# Reading an antibody interface on a bacterial ferredoxin

The target is a non-heme iron oxygenase ferredoxin subunit from Actinomycetes, or one domain of it: MSLLPAAQLADLVEGEPHAVTVGDTDVVLVKIENEIHCIRDLCSHGQVPLSEGDVDLDDCTIECYLHGSAFDLRTGVPTCLPATEPVSIYPTKVEGETVLVELPEQGDNA

The starting binder is an antibody Fv: VH: EVQLQQSGPELEKPGASVKISCKASGYTFTSKIMNWVKQSNGKSLEWIGNIFPRSGRTSYNQKFKGRATLTVDKSSSTAYMQLKSLTSEDSAVYYCARDERRGIVFAYWGQGTTLTVSS VL: DIQMTQSPASLSASVGETVTITCRASKNIDVFLAWYQQKQGKSPQLLVYNADNLYEGVPSRFSGSGSGTQFSLKINSLQPEDFGSYYCQHADDKTVTFGGGTKLEIK

In silico complex, binder last:
Amino acid sequence: MSLLPAAQLADLVEGEPHAVTVGDTDVVLVKIENEIHCIRDLCSHGQVPLSEGDVDLDDCTIECYLHGSAFDLRTGVPTCLPATEPVSIYPTKVEGETVLVELPEQGDNA
Amino acid sequence: EVQLQQSGPELEKPGASVKISCKASGYTFTSKIMNWVKQSNGKSLEWIGNIFPRSGRTSYNQKFKGRATLTVDKSSSTAYMQLKSLTSEDSAVYYCARDERRGIVFAYWGQGTTLTVSS
Amino acid sequence: DIQMTQSPASLSASVGETVTITCRASKNIDVFLAWYQQKQGKSPQLLVYNADNLYEGVPSRFSGSGSGTQFSLKINSLQPEDFGSYYCQHADDKTVTFGGGTKLEIK
């Protein structure tokens, strides 16, 4: 597992999806209150970027724009159909003004 | 209160280029995907492509790839569609349309821009 | 690519009649089909999304049905303001596709 820089904290806007590629992984960051959520930027059903969808602040979900699948930002589990498969989530950490994301390394423990 | 206001009619010669604008108001411009649609002879509807204003990501109908260019100006909440190497077959009405959630559907359309290409 | 075949191409009917317009997809599109109305000289207007959900403000005499490859738009008790063109539409992650349209003329 590697802790990699993903974004500047000042660039995150509450409830607005922030797409970024960290290493070779496309992710979306979503700031809700004092937490920064990180989920893979790919809907498991429609195969489109989740960062182009809508965030629900109260439910802590992100909804795919294509067919309305939604995912819990804390767990990656779909909260409504048509998606049935989860989307990967990643731990985040703030160091100074930088948001870091913990990703598995390619070939790690291989 | 969502409005999409398009630029006025265009008259062009074959081989020229045109750039049509679509100014959005009444919503957060960067939150929704903008689409462009061609209507030929007052009948046939063809999707040209779309653009996500936040990132600038574009997708194009293969028929228009290489000739159409979609851009945005976030500061003025305006989307643009440029079409180059015009022929008489490009004479049509062009619409911008905002993608809504829950299926790619268009509840808000611009008023349309008539392009006439004649030699 | 998905093709949308719409029929009939044109239709004449009287005020008060009920009409049905059909749209066939070249492959299974589940319920992800929309219907639009376009009056002469105007932009298209969304009527139905996801096969059978009526868009806000659309009169209840309009209804959609279908799933898979066969879809219908039904207009009960035609009114003079219902004349115009009707289009079905589907989108996937690659393209947006419209049907060829149905022109509805009121006698």

Residues are numbered sequentially along each chain, not by an antibody scheme. Binder residues carry VH or VL, and the rest are the target's. The site combines an acidic patch (Glu16, Glu52, Asp54, Glu63) with a loop bearing Tyr65, Leu66 and His67. All structures and effects on binding here are a prediction model's estimates, and none has been measured. Each trial alters the working design, the best found so far.

## The VH loops and VL position 32

What does VH F52I do in CDR-H2? The modelled interaction gets weaker. VH Phe52 lies against Glu52, whereas the isoleucine variant cannot be placed with confidence. A short, branched side chain probably makes a poor substitute for the ring's broad face.

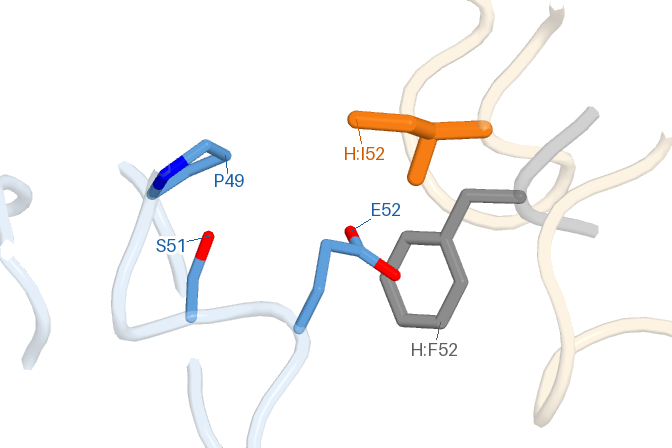
VH F52I beside Pro49, Ser51 and Glu52, with the old side chain gray, the new one orange and target residues blue. The close-ups each come from a single predicted structure, whose polar contacts are dashed; a bond that most other predictions lack is treated as absent in the text.

How does VH T28K fare in CDR-H1? Predicted binding is about the same, so the swap is not kept. The threonine has no lasting contact, while the lysine forms a salt bridge with Glu16, and VH Arg54 settles against Pro17. Water may compete with the new charge pair enough to cancel its value.

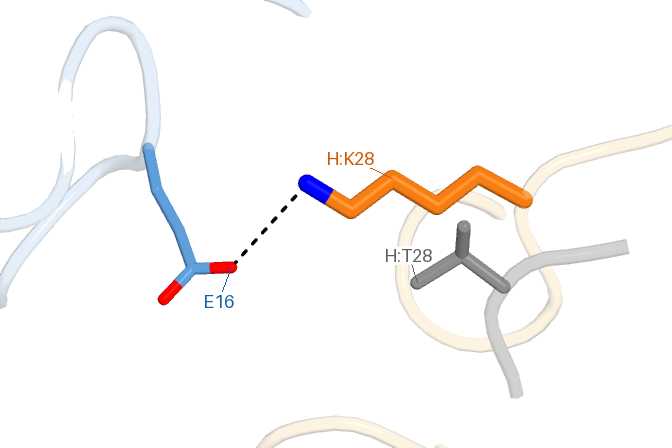
VH T28K beside Glu16.

What follows from VH T30I, VH I104W and VL F32W together? They are expected to hurt. VH Thr30 grazes Glu16, VH Ile104 rests on Tyr65 and Leu66, and VL Phe32 rests on His67, but the variant has no reliable pose. The tryptophans may crowd the target loop, though no single swap can be blamed.

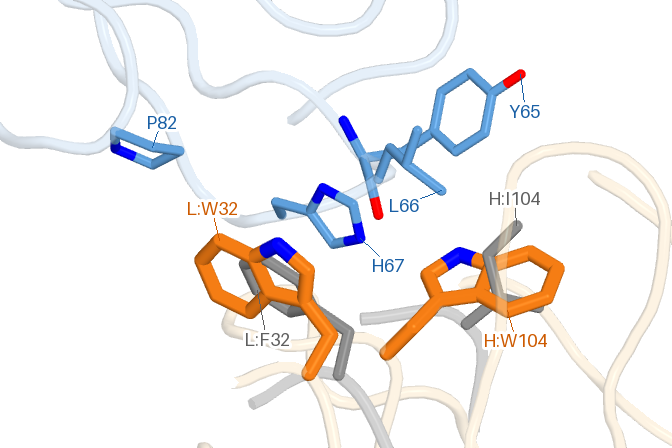
VH I104W and VL F32W with Tyr65, Leu66, His67 and Pro82.

What about VL F32D alone, in CDR-L1? This weakens the modelled interaction and leaves the docking uncertain. Aspartate lacks the ring that covers His67 and brings negative charge toward an acidic target, and either change could explain the loss.

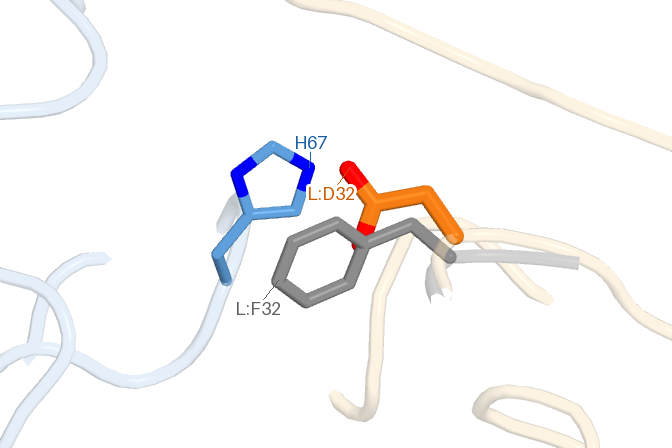
VL F32D near His67, with the variant laid onto the earlier pose.

Where do VH F52R, VH E100S and VL F32N lead? The modelled interaction weakens, and no dependable pose emerges. VH Glu100 has no steady contact to lose, so suspicion falls on removing the rings against Glu52 and His67, although this trial cannot separate the swaps.

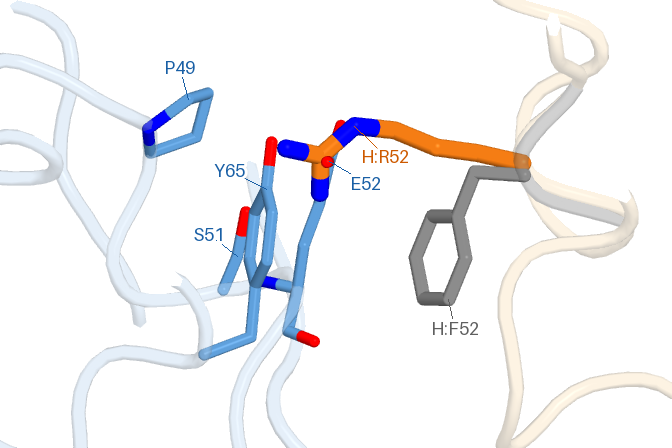
VH F52R near Pro49, Ser51, Glu52 and Tyr65, with the variant laid onto the earlier pose.

## CDR-H3 and the neighbouring loops

What is the effect of VH F106L in CDR-H3? It is expected to help, and it joins the working design. Neither side chain makes steady contact with the target, but nearby VH Ile104 gains a backbone-to-backbone hydrogen bond with Leu66. The smaller leucine may let the loop settle into a better shape.

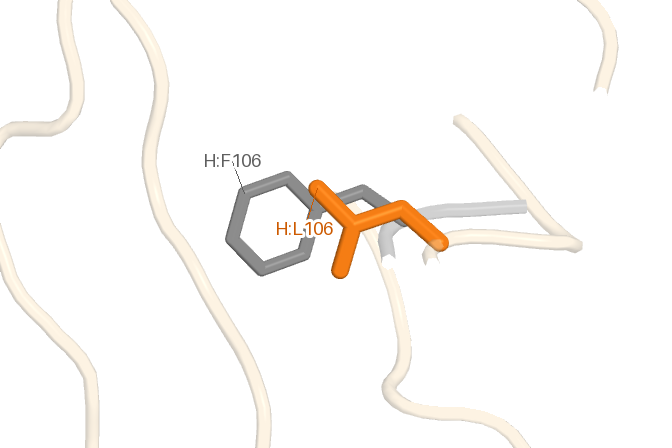
VH F106L, with no target residue close enough to draw.

How do VH K32M, VH R101H and VL D93N compare? The modelled interaction gets much weaker, with no trustworthy pose. In the working design, VH Lys32 pairs with Asp54, VH Arg101 now pairs with Glu63, and VL Asp93 brushes Gly46, Val48 and Leu66. Methionine is neutral and histidine mostly so, making lost charge pairing a plausible cause.

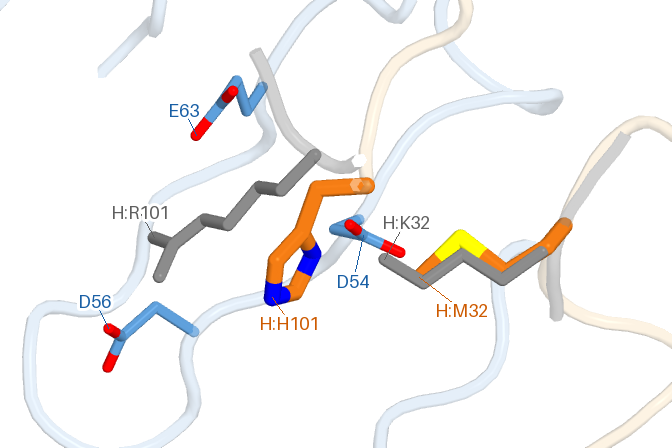
VH R101H and K32M near Asp54, Asp56 and Glu63, with the variant laid onto the earlier pose.

What happens with VL D93T alone, in CDR-L3? It is expected to hurt. The aspartate only skims Gly46, Val48 and Leu66, yet with threonine the pose becomes uncertain. Such light contacts do not explain the result.

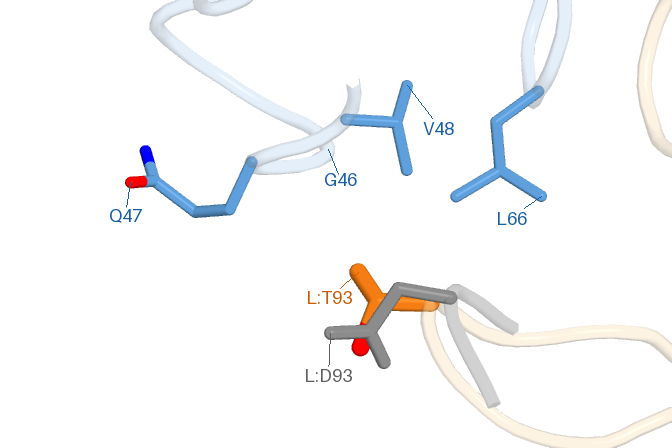
VL D93T with Gly46, Gln47, Val48 and Leu66.

What comes of VH T28K, VH K32R, VL D92E and VL K94A? The modelled interaction gets stronger, and all four are carried forward. VH Lys28 pairs with Glu16, and VH Arg32 preserves the salt bridge to Asp54. VL Glu92 makes a backbone hydrogen bond to His67, where aspartate only grazed Leu66. VL Ala94 lightly meets Val48, Tyr65 and Leu66, where lysine had no steady contact.

Elsewhere, VH Arg54 leaves Glu16 for Pro17 and the Gly53 backbone, and VH Phe52 replaces VH Ile104 against Tyr65. Since T28K alone made little difference, the gain probably needs some of the other swaps.

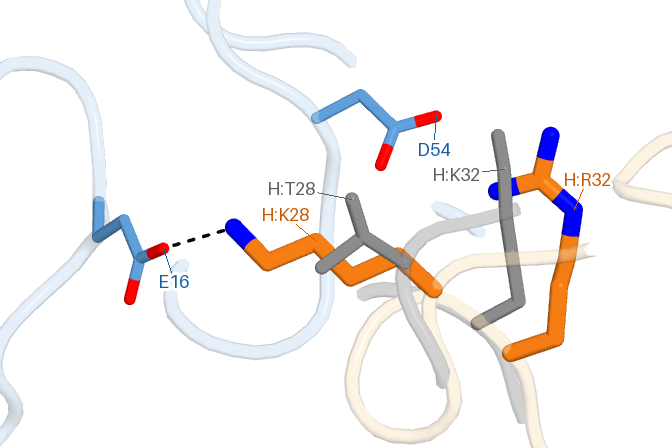
VH K32R and T28K with Glu16 and Asp54.

## The side chains facing the acidic patch

What does VH R57Y do in CDR-H2? It is expected to hurt badly. The arginine lies against Pro49 and forms a salt bridge with Glu52, while tyrosine hardly reaches Glu52. A new bridge from VH Arg54 to Asp54 does not compensate, suggesting that where a charge pair sits matters.

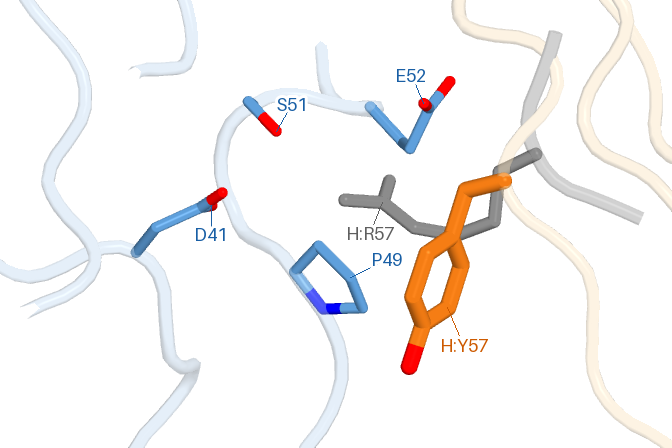
VH R57Y with Asp41, Pro49, Ser51 and Glu52.

How does VH R101S turn out? The modelled interaction becomes weaker. In this working design the arginine presses against Asp54 and pairs with its charge, whereas serine merely brushes Glu63. Serine seems to lack both the reach and the charge this patch calls for.

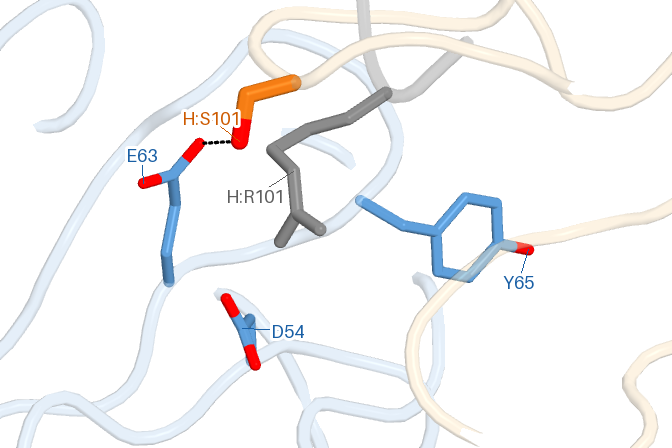
VH R101S with Asp54, Glu63 and Tyr65.

What if VH takes F52M, R54L, R101Y and R102K at once? The modelled interaction is far weaker and the pose unresolved. The swaps remove the ring against Glu52 and Tyr65, the arginine bonded to the Ser51 and Gly53 backbone, and the arginine paired with Asp54. VH Arg102 only grazes Leu66 beforehand. Several losses probably add up, in unknown shares.

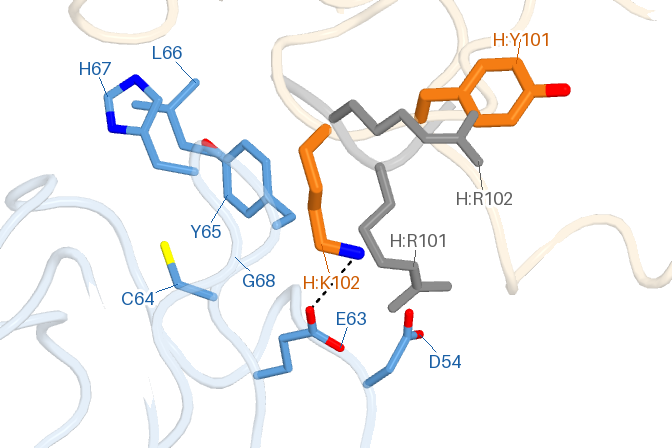
VH R102K and R101Y with Asp54 and the stretch from Glu63 to Gly68.

## Around Tyr65 and behind the contacting loops

What results from VH D99I, VH V105Q and VL V31T? Together they are expected to help, and they enter the working design. VH Ile99 packs against Tyr65, where aspartate had no steady contact, while the other two positions stay off the target. VH Ile104 takes over from VH Phe52 at Tyr65, and VH Arg54 shifts from Pro17 and Gly53 to Glu16. Trading an acid for a hydrophobic group beside the tyrosine is a plausible benefit, but it is not tested alone.

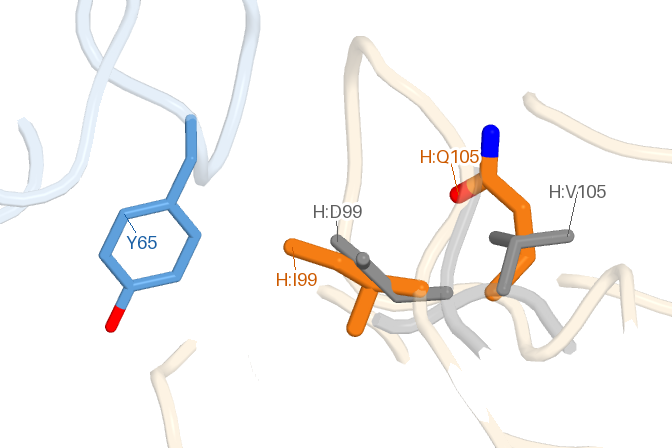
VH D99I and V105Q with Tyr65.

And VH M34I, P53T and E100R? The modelled interaction strengthens, so all three are kept. None of these positions holds a steady target contact before or after. VH Phe52 regains Tyr65 and VH Arg54 returns to Pro17 and Gly53, while VH Ile99 loosens from Tyr65 and VH Arg101 trades Asp54 for Asp56 and Glu63. The effect looks indirect, perhaps through loop shape or a more positive overall charge.

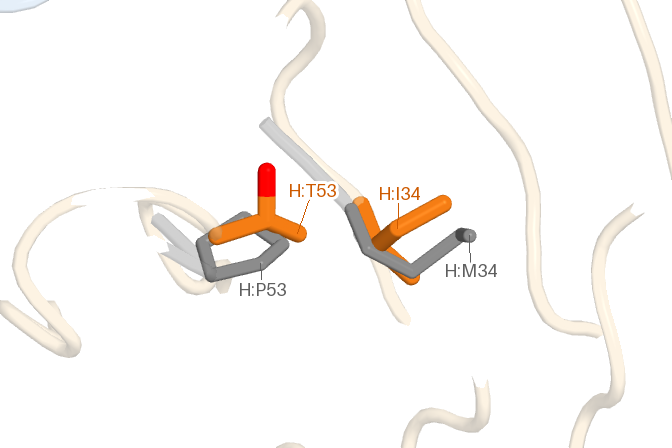
VH M34I and P53T, with the old binder laid onto the new pose and no target residue close enough to draw.

## CDR-H2 and the rest of the binding face

How does VH R57I fare? It is expected to hurt. The salt bridge with Glu52 shrinks to a glancing touch, despite a new bridge between VH Arg102 and Glu63. Like tyrosine, isoleucine is uncharged, which supports the inference that this position needs positive charge.

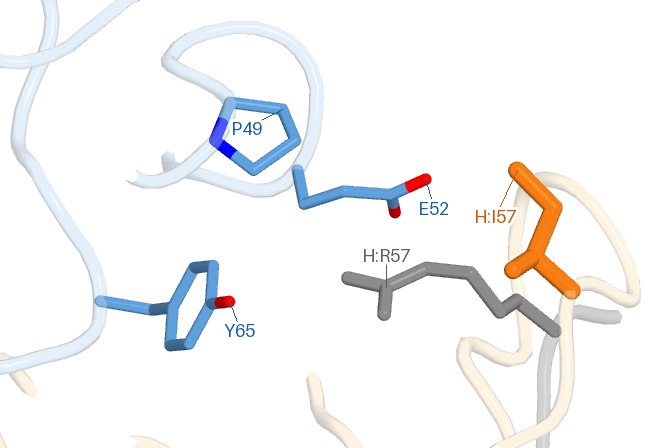
VH R57I with Pro49, Glu52 and Tyr65.

What do VH K28Q, VH R54Y and VL A91D bring? The modelled interaction weakens sharply. VH Gln28 loses the lysine's faint contact with Gly15 and Glu16. VH Tyr54 hydrogen bonds to Glu16 but gives up Pro17 and the Ser51 and Gly53 backbone. VL Asp91 makes a backbone hydrogen bond to His67, which alanine only grazed.

Although some contacts appear elsewhere, VH Arg32 loses Asp54, VH Arg101 loses Asp56, and VH Arg102 loses its backbone bond with Gly68. Removing two positive charges and adding a negative one probably suits this surface poorly.

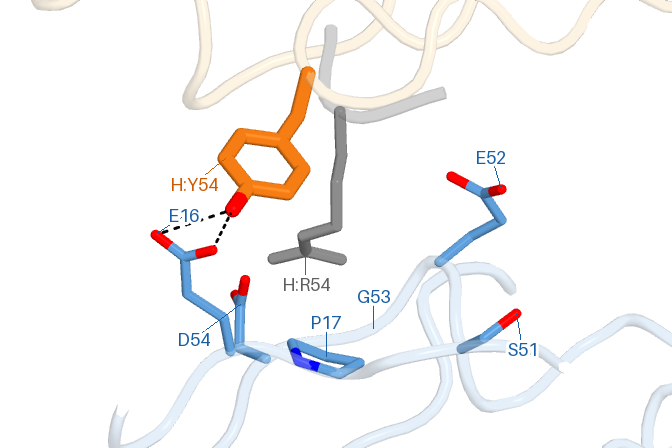
VH R54Y with Glu16, Pro17 and Ser51 through Asp54.

What is the outcome of VH I99Y, VH R101S and VL F32V? They are expected to hurt greatly, and the variant finds no convincing pose. VH Ile99 only brushes Tyr65, but VH Arg101 bridges Asp56 and Glu63, and VL Phe32 covers His67. Single swaps at those last two positions already weakened predicted binding, making them the likelier causes.

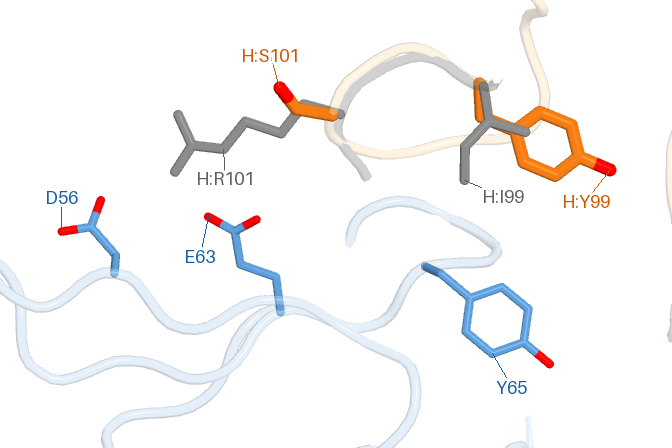
VH R101S and I99Y near Asp56, Glu63 and Tyr65, with the variant laid onto the earlier pose.

## What the target asks of a binder

The best design carries VH T28K, K32R, M34I, P53T, D99I, E100R, V105Q and F106L, plus VL V31T, D92E and K94A. It has a confidently modelled interface and far stronger predicted binding than the start: VH: EVQLQQSGPELEKPGASVKISCKASGYKFTSRIINWVKQSNGKSLEWIGNIFTRSGRTSYNQKFKGRATLTVDKSSSTAYMQLKSLTSEDSAVYYCARIRRRGIQLAYWGQGTTLTVSS VL: DIQMTQSPASLSASVGETVTITCRASKNIDTFLAWYQQKQGKSPQLLVYNADNLYEGVPSRFSGSGSGTQFSLKINSLQPEDFGSYYCQHAEDATVTFGGGTKLEIK

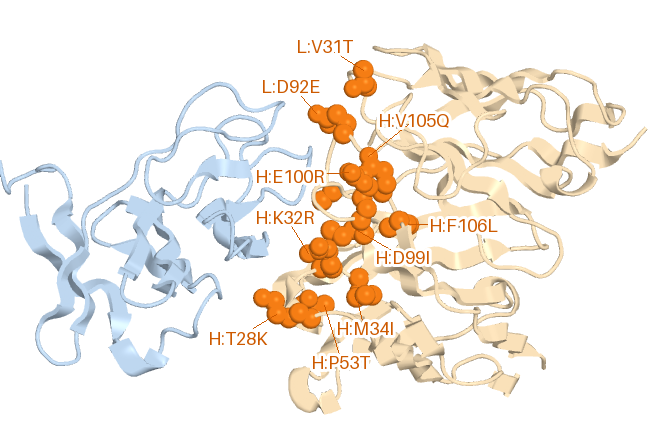
The final complex, with the target pale blue, the binder pale orange and side chains that differ from the start as orange spheres.

The predictions favor long, positive side chains facing the acidic patch: VH Arg57 at Glu52, VH Arg101 at Asp56 and Glu63, and VH Arg32 at Asp54. VH Arg54 lies on Pro17 and bonds to the Ser51 and Gly53 backbone, and VH Ser55 hydrogen bonds to Glu52. Single swaps support the arginines at VH 57 and 101 most directly.

They also favor phenylalanine at VH 52, against Glu52 and Tyr65, and at VL 32, against His67. Hydrophobic VH Ile33 meets Tyr65, and VH Ile104 covers Tyr65 and Leu66. Backbone hydrogen bonds involving VH Arg102, VH Gly103 and VL Glu92 secure the same target loop.

In these models, it is best to avoid neutralizing the contacting arginines, replacing either phenylalanine, or disturbing VL Asp93. An extra salt bridge does not guarantee a gain, and the predictions favor exploring supporting positions such as VH 106 while keeping the main contacts intact.